Biochemist: The target is dUTP diphosphatase from Stecheria intestinalis: MDGPERFRSHSRRTTRRSLMTKQKGMVNIMKKQNKPACIFKKANRGAKVYLPRRATPESAGYDFFLSRNLTIKAGETATLSTGIIADLAPGYVLMLFPRSSLGIKGLEITNTVGIIDADFKLPIAAFLRNNGNNDIVLKHNDRFMQGIIVPYGIAGNDKPISEKRTGGIGSTGR

The starting antibody Fv, numbered sequentially along each chain, is: VH: EVKLEESGGGLVQPGGSMKLSCAASGFTFSDYLMDWVRQSPEKGLEWVAEILSKSRRYAIHYAESVKGRFTVSRDDSKSSVYLQMNSLRAEDTGIYYCSGMYLSYWGQGTLVTVSA VL: QVVLTQSPGIMSASPGEKVTITCSASSSVLEVYWFQQKPGTSPKLWIYSTSELASGVPARFRGSGSGTSYSLTISRMEAEDAATYYCQQRSNNSVTFGGGTKLEIK

Predicted structure:
């Protein structure tokens, strides 16, 4: 195990200054390029919905709020527009999950984890299923889903099938 | 109060050019994509183009019927969106609207007539 | 692209009558928006996300549907409801509108 303190040798002082200048330049580049990873917006100004927000400064998840009252009977599904647009920066994905408190009651997102791509500009839809034994009653403005904004990698031999998203949900070519 | 006001329409010969402008106020213009939509008796409402917000790097998409002939642009400092129309055809005749916030707000429209 | 077909193209209704306007999509869409347009004016957003009334829209209006089949319903026609109604869907690269339904008061 390396020791607790890391002094660079004296023979590398010019290198240390060059590295510090490089790091400063990288910080400046990152500040110029460090626009928000995501901006949440309402799809329509009159929509009765809160913007997604984190419960605490250390939360990873952004809570999504129901846009209307919703009852999902045991064994049934529902589709809900969230009324929310996610403007993602290139290189970021929004991943959508059910909240654990509702997951315990059997509420699921039918596509397991929602994937919102950076070029997806439509209002986010939730596809919900009640796999529990009791009806699930949700009220307008209840938190029902959470999203995590994540940087992602591209494969080195990447060949996208299409240059543009050409349609609605699931329209990227399959 | 949201206001969108188109200008620049008029009579133009086939093959001609025209530039439409739209001035916006009452919302945070730079946060939202802007659309151009046209209306004619023959085709009804027809989407023409979109230009996305600054956070989406001002990406642009066109209806197939106008690709290569029309150019959309925006100037966030003036809260304005523009439509440069070239190589105009009779079928481009119609009322041109600008619209914001995913078609929530529409201007009054400006008439473009393409006639020999 | 998705083609939206509205029916009927034109209709009349008496005050108090139930009105239903349909919008059929050539392929499945997530949601449909509805716009109201009166002569000499621009379209106004009327119903968003299939079923949500825009601000100021009377409660007698209702939107419903899923997949390829959507409708706008007025539970009791009023004279002020006379207008042309358009359905609309938005894909990531394009927007399409229905052909419109002109609703007249008898």
């Amino acid at each position: 195990m390396d020791g607790p303190e890391r002094f660079r040798s004296h023979s590398r002082r010019t290198t240390r200054r060059s590295l510090m200048t490089k790091q400063k330049g990288m910080v400046n580049i990152m500040k110029k390029q460090n626009k928000p990873a995501c901006i949440f917006k309402k799809a329509n100004r009159g929509a009765k919905v809160y913007l997604p927000r984190r419960a605490t400064p250390e939360s990873a998840g952004y809570d999504f709020f129901l846009s209307r009252n919703l009852t999902i009977k045991a064994g049934e599904t529902a589709t809900l527009s969230t009324g929310i647009i996610a403007d993602l920066a290139p290189g970021y994905v929004l991943m959508l999950f059910p909240r654990s408190s509702l997951g315990i009651k059997g509420l699921e997102i039918t596509n397991t984890v929602g994937i919102i791509d950076a070029d997806f500009k439509l209002p986010i839809a939730a596809f919900l299923r009640n796999n529990g034994n009791n009806d699930i009653v949700l009220k307008h403005n209840d938190r029902f889903m959470q999203g995590i904004i994540v940087p992602y990698g591209i494969a080195g031999n990447d060949k996208p099938i299409s240059e543009k998203r050409t349609g609605g949900i699931g329209s990227t070519g399959r | 109060e949201v206001k969108l006001e188109e200008s620049g329409g008029g009579l133009v010969q086939p093959g001609g050019s025209m530039k439409l402008s739209c001035a916006a106020s009452g919302f945070t213009f730079s946060d939202y994509l802007m659309d151009w939509v046209r209306q004619s008796p023959e085709k009804g409402l027809e989407w023409v183009a979109e230009i996305l917000s600054k956070s989406r790097r001002y990406a642009i998409h066109y209806a197939e019927s106008v690709k290569g002939r029309f150019t959309v642009s925006r100037d966030d400092s003036k809260s304005s969106v523009y439509l440069q129309m070239n190589s105009l055809r009779a079928e481009d005749t119609g009322i041109y609207y600008c619209s914001g916030m995913y078609l929530s707000y529409w201007g009054q429209g400006t008439l473009v007539t393409v006639s020999a | 692209q998705v083609v939206l077909t509205q029916s009927p193209g034109i209709m009349s209704a008496s005050p108090g009558e139930k009105v239903t306007i349909t919008c059929s999509a050539s392929s499945s869409v997530l949601e449909v928006y509805w716009f109201q347009q009166k002569p000499g004016t621009s379209p106004k957003l009327w119903i968003y996300s299939t079923s949500e009334l825009a601000s100021g829209v009377p409660a007698r209006f209702r939107g419903s549907g899923s997949g390829t089949s959507y409708s706008l319903t007025i539970s009791r026609m009023e004279a002020e409801d006379a207008a042309t109604y358009y359905c609309q869907q938005r894909s990531n690269n394009s927007v399409t509108f229905g052909g419109g339904t002109k609703l007249e008061i008898k």

Structural biologist: All structures and effects on binding here are computed, and remain untested by experiment.

Biochemist: What does light-chain Asn92→Gln do in CDR-L3?

Structural biologist: It ranks higher and becomes the parent sequence. Glutamine keeps the hydrogen bond to target Asp119's backbone, loses one to Lys121's, and adds packing against Phe120 and Lys121. Its extra length may suit this loop.

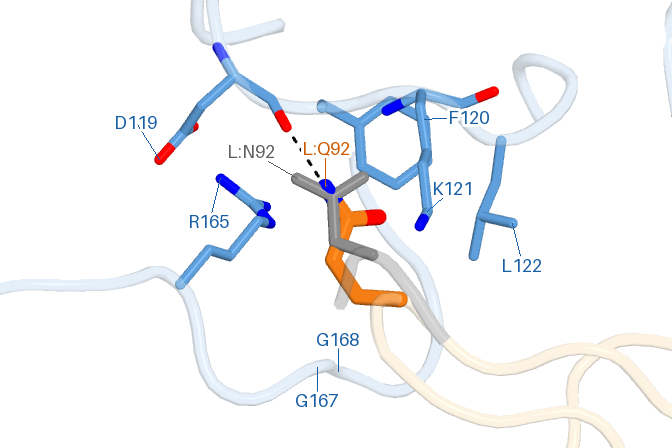
Light-chain Asn92→Gln near target Asp119, Phe120 and Lys121, with the old side chain gray, the new orange and target residues blue. Only one of the repeated predictions is pictured each time, with dashes for its possible hydrogen bonds; the text goes by what most predictions agree on, which may be fewer bonds.

Biochemist: And heavy-chain Arg57→Phe in CDR-H2?

Structural biologist: That ranks lower. Arginine only grazes target Pro90, which hardly explains the drop, and the candidate cannot be placed reliably.

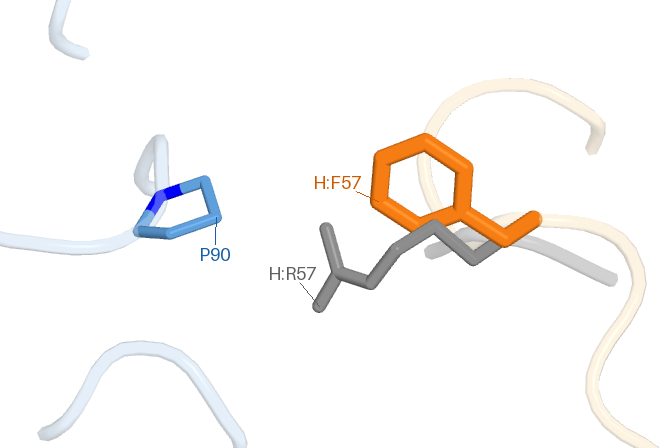
Heavy-chain Arg57→Phe beside target Pro90.

Biochemist: What about heavy-chain Ser53→Tyr, in the same loop?

Structural biologist: This candidate ranks higher and is carried forward. Serine scarcely reaches target Lys41 and Asp87. Tyrosine seems to span the gap, packing against Asp87 and hydrogen-bonding to it, while heavy-chain Ser55 gives up its own bond there.

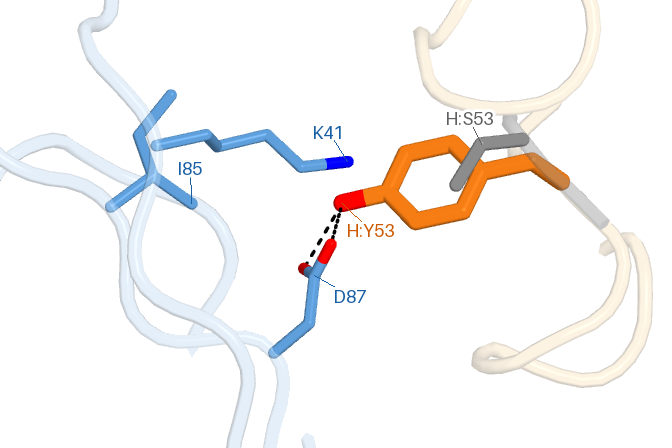
Heavy-chain Ser53→Tyr with target Lys41, Ile85 and Asp87.

Biochemist: How does light-chain Tyr33→Phe/Arg90→Ile fare?

Structural biologist: It ranks lower. Without the hydroxyl, position 33 loses its hydrogen bond to target Asn44, and the shorter isoleucine loses most of arginine's packing against target Leu122. Either could contribute.

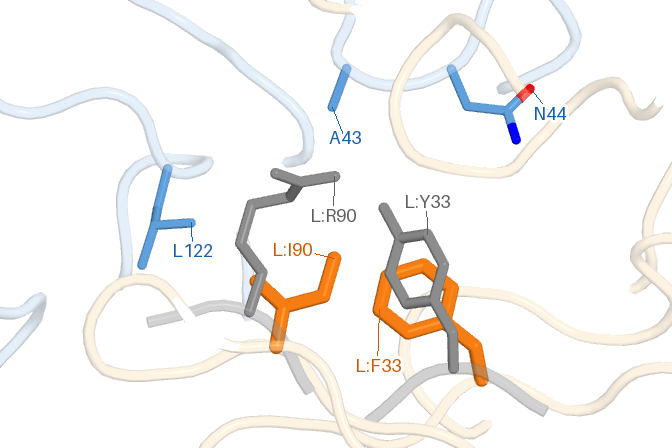
Light-chain Tyr33→Phe/Arg90→Ile with target Asn44 and Leu122.

Biochemist: Suppose we take heavy-chain Arg56→Pro in CDR-H2.

Structural biologist: It ranks far lower, with no trustworthy binding pose. Arginine forms a salt bridge with target Asp87, packs against Lys121 and hydrogen-bonds to the backbones of Ala86, Ala118 and Phe120. Proline cannot supply that network and may also distort the loop.

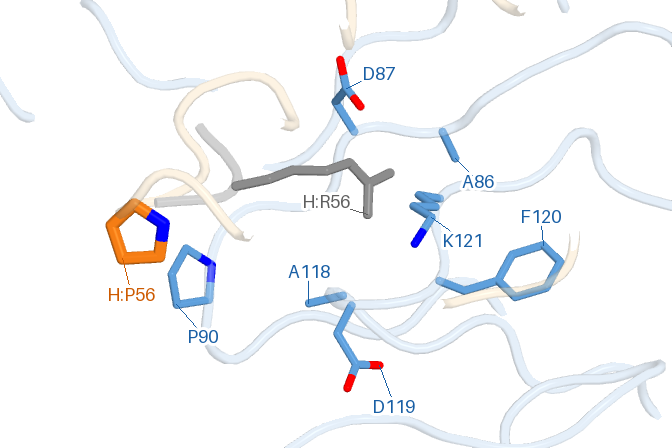
Heavy-chain Arg56→Pro, overlaid on the parent's pose, with target Ala86, Asp87, Ala118 and Phe120.

Biochemist: And light-chain Tyr33→Thr alone, in CDR-L1?

Structural biologist: The rank holds steady, so the parent sequence stays. The bond to target Asn44 disappears, while heavy-chain Tyr105 gains packing against target Arg45. That bond looks dispensable, which casts suspicion on Ile90 in the earlier pair without isolating it.

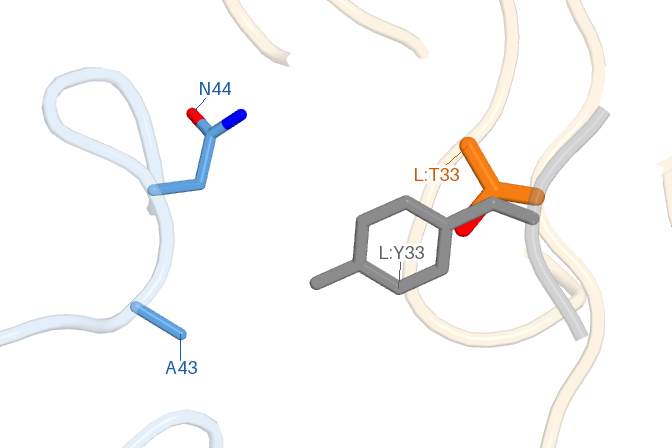
Light-chain Tyr33→Thr near target Ala43 and Asn44.

Biochemist: What comes of light-chain Glu52→Tyr/Gln92→Asp?

Structural biologist: The pair ranks lower. Position 52, in CDR-L2, trades packing against target Arg68 for packing and a hydrogen bond with Ser67. Aspartate gains a salt bridge to target Arg165 but loses the Asp119 bond and Lys121 packing. New polar contacts apparently need not pay off, though the two effects are inseparable.

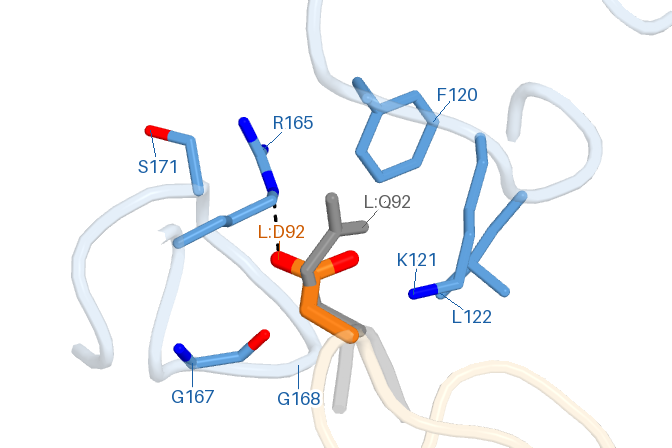
Light-chain Gln92→Asp with target Phe120, Lys121 and Arg165.

Biochemist: Next, heavy-chain Leu33→Ser/light-chain Ser91→Arg?

Structural biologist: It ranks about level and is left behind. Neither residue at 33 has a stable target contact, and arginine, much like serine, only brushes the surface around target Leu122. Hydrogen bonds to target Lys121 and Asn44 vanish elsewhere, at no evident net cost.

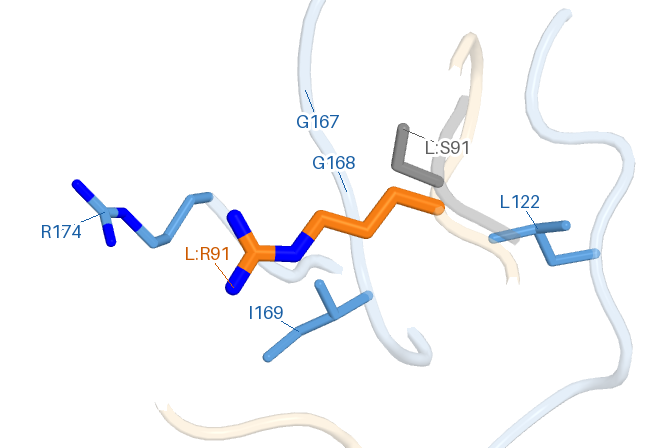
Light-chain Ser91→Arg near target Leu122, Ile169 and Arg174.

Biochemist: And light-chain Tyr48→Phe/Glu52→Asn?

Structural biologist: The rank barely moves, and the parent sequence stands. Framework position 48 packs against target Asn44 and Ala47 either way, suggesting that the ring suffices. Asparagine exchanges the target Arg68 contact for a hydrogen bond to Ser67's backbone.

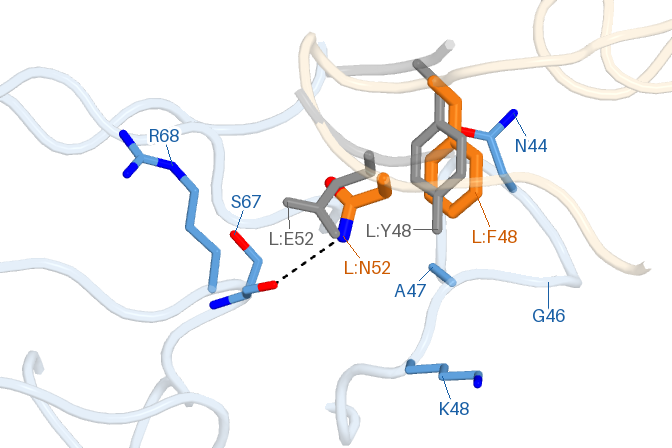
Light-chain Tyr48→Phe/Glu52→Asn with target Asn44, Ala47, Ser67 and Arg68.

Biochemist: Does heavy-chain Asp31→Asn in CDR-H1 matter?

Structural biologist: It ranks about the same and isn't kept. Both residues hydrogen-bond to target Lys41 through their own backbone, presumably making the charge unimportant.

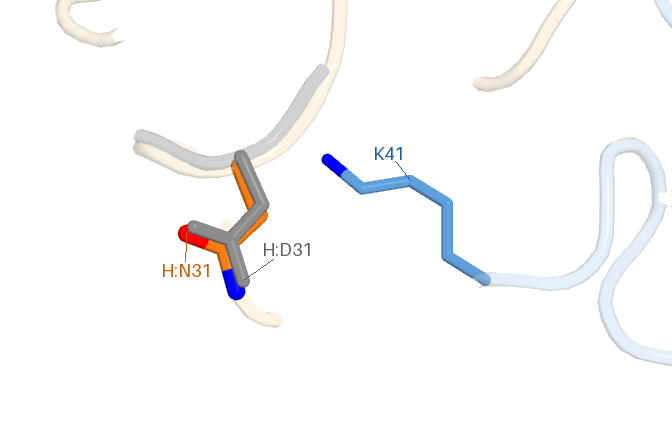
Heavy-chain Asp31→Asn beside target Lys41.

Biochemist: What if light-chain Gln92→Asn restores the original residue?

Structural biologist: The two rank alike, and glutamine stays. Asparagine bonds to target Gly167's backbone in place of Asp119's, retaining contact with Lys121 and Arg165. Glutamine's earlier advantage therefore seems modest or dependent on context.

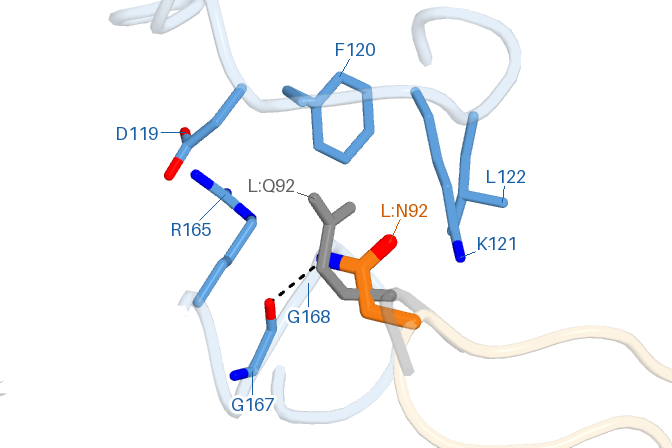
Light-chain Gln92→Asn with target Asp119, Lys121, Arg165 and Gly167.

Biochemist: How about heavy-chain Glu50→Trp in CDR-H2?

Structural biologist: That substitution ranks lower, despite added packing elsewhere. Both side chains lie against target Lys121, but only glutamate forms a salt bridge, so the charge pairing probably matters.

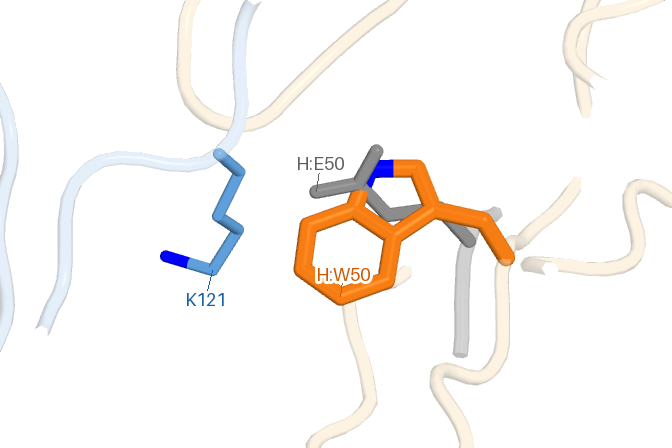
Heavy-chain Glu50→Trp beside target Lys121.

Biochemist: And heavy-chain Leu33→Tyr/light-chain Ser51→Thr?

Structural biologist: The ranking is essentially unchanged, and neither is retained. Tyrosine just reaches target Lys121, which leucine doesn't, and position 51 skims target Arg68 either way. Both positions look peripheral, although heavy-chain Tyr32 and Tyr102 each lose a contact.

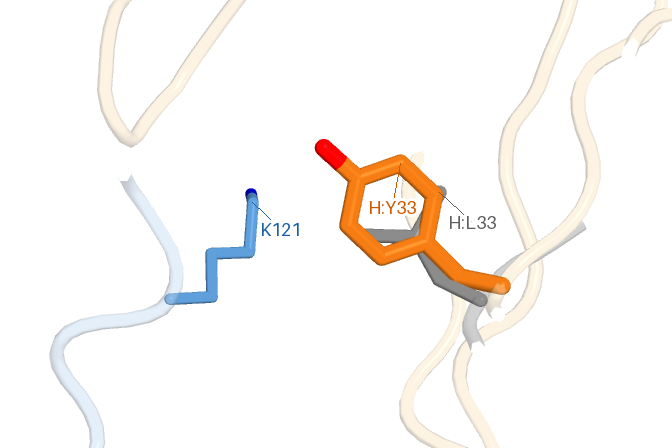
Heavy-chain Leu33→Tyr near target Lys121.

Biochemist: Where does light-chain Leu30→Ile/Ser94→Thr land?

Structural biologist: It ranks higher, giving a new parent sequence. In CDR-L1, the parent's leucine packs against target Ala125, while isoleucine also engages Phe127 and Ile169. Position 94 has no lasting contact either way. A better hydrophobic fit is plausible, but neither substitution appears alone.

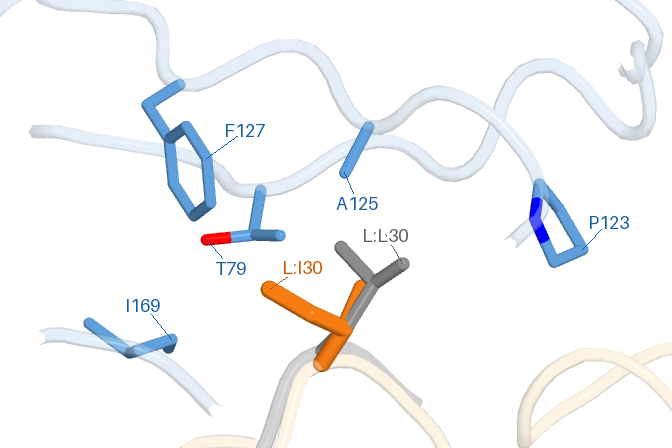
Light-chain Leu30→Ile with target Ala125, Phe127 and Ile169.

Biochemist: What happens with heavy-chain Tyr32→Asp/Met101→Gly?

Structural biologist: This pair ranks higher, and both are kept. Position 32, in CDR-H1, swaps packing against target Lys41 for a salt bridge to Arg45. Glycine in CDR-H3 surrenders methionine's packing against that arginine, perhaps making room for aspartate. Heavy-chain Tyr105 now packs against Arg45 and Tyr53 bonds to Lys41, while hydrogen bonds elsewhere to Asn44 and Arg45 are lost. The credit belongs to the pair.

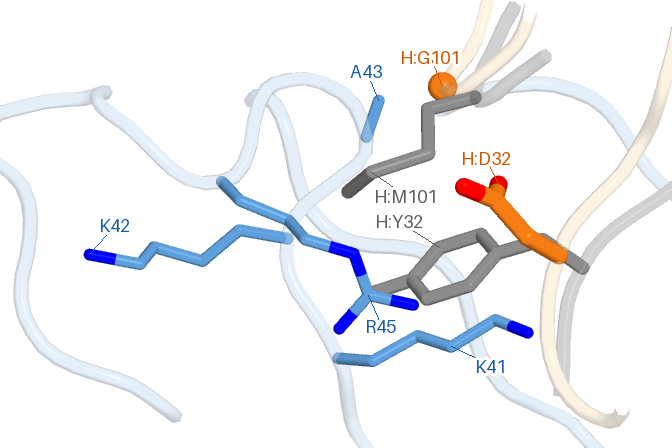
Heavy-chain Tyr32→Asp/Met101→Gly with target Lys41, Ala43 and Arg45.

Biochemist: And heavy-chain Tyr102→Ala in CDR-H3?

Structural biologist: It ranks lower. Tyrosine packs against target Ala43 and Ile85 and hydrogen-bonds to Lys121's backbone, whereas alanine holds no contact. Since earlier candidates lose that bond without dropping, the ring's packing may matter more.

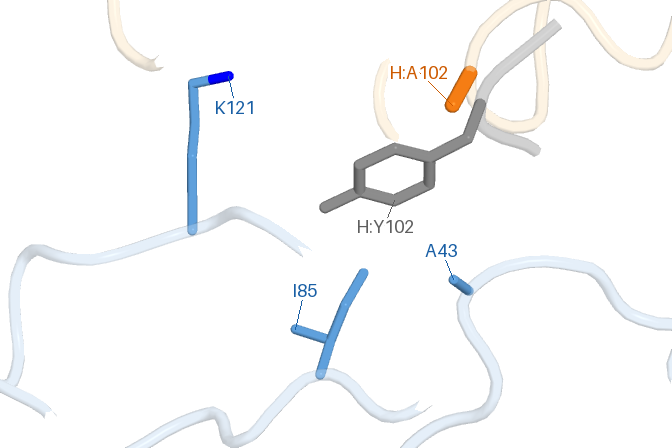
Heavy-chain Tyr102→Ala with target Ala43, Ile85 and Lys121.

Biochemist: Which design is best overall?

Structural biologist: The one combining heavy-chain Tyr32→Asp/Ser53→Tyr/Met101→Gly with light-chain Leu30→Ile/Asn92→Gln/Ser94→Thr. It ranks far higher than the start, with a confidently predicted interface.

Its sequence is: VH: EVKLEESGGGLVQPGGSMKLSCAASGFTFSDDLMDWVRQSPEKGLEWVAEILYKSRRYAIHYAESVKGRFTVSRDDSKSSVYLQMNSLRAEDTGIYYCSGGYLSYWGQGTLVTVSA VL: QVVLTQSPGIMSASPGEKVTITCSASSSVIEVYWFQQKPGTSPKLWIYSTSELASGVPARFRGSGSGTSYSLTISRMEAEDAATYYCQQRSQNTVTFGGGTKLEIK

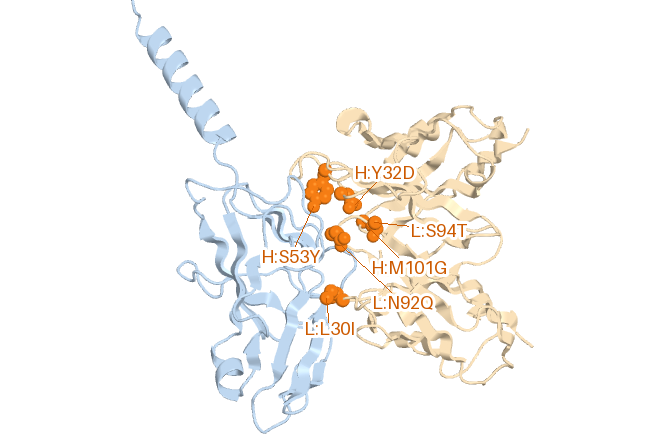
The whole final complex, with the target pale blue, the binder pale orange and substituted side chains as orange spheres.

Biochemist: So what does this target want from a binder?

Structural biologist: On the heavy chain, the predictions favor Arg56 for target Asp87 and the nearby backbone, an acid at 50 for target Lys121, and tyrosines at 53 and 102 to reach target Asp87 and Ile85. They also favor Asp32 facing target Arg45, together with Gly101.

On the light chain, they favor Ile30, seen only alongside Thr94, against the hydrophobic patch of target Ala125, Phe127 and Ile169. Either amide serves at 92, and either tyrosine or phenylalanine at 48.

They disfavor proline at heavy-chain 56, tryptophan at 50, phenylalanine at 57 and alanine at 102, along with the light-chain combinations Phe33/Ile90 and Tyr52/Asp92.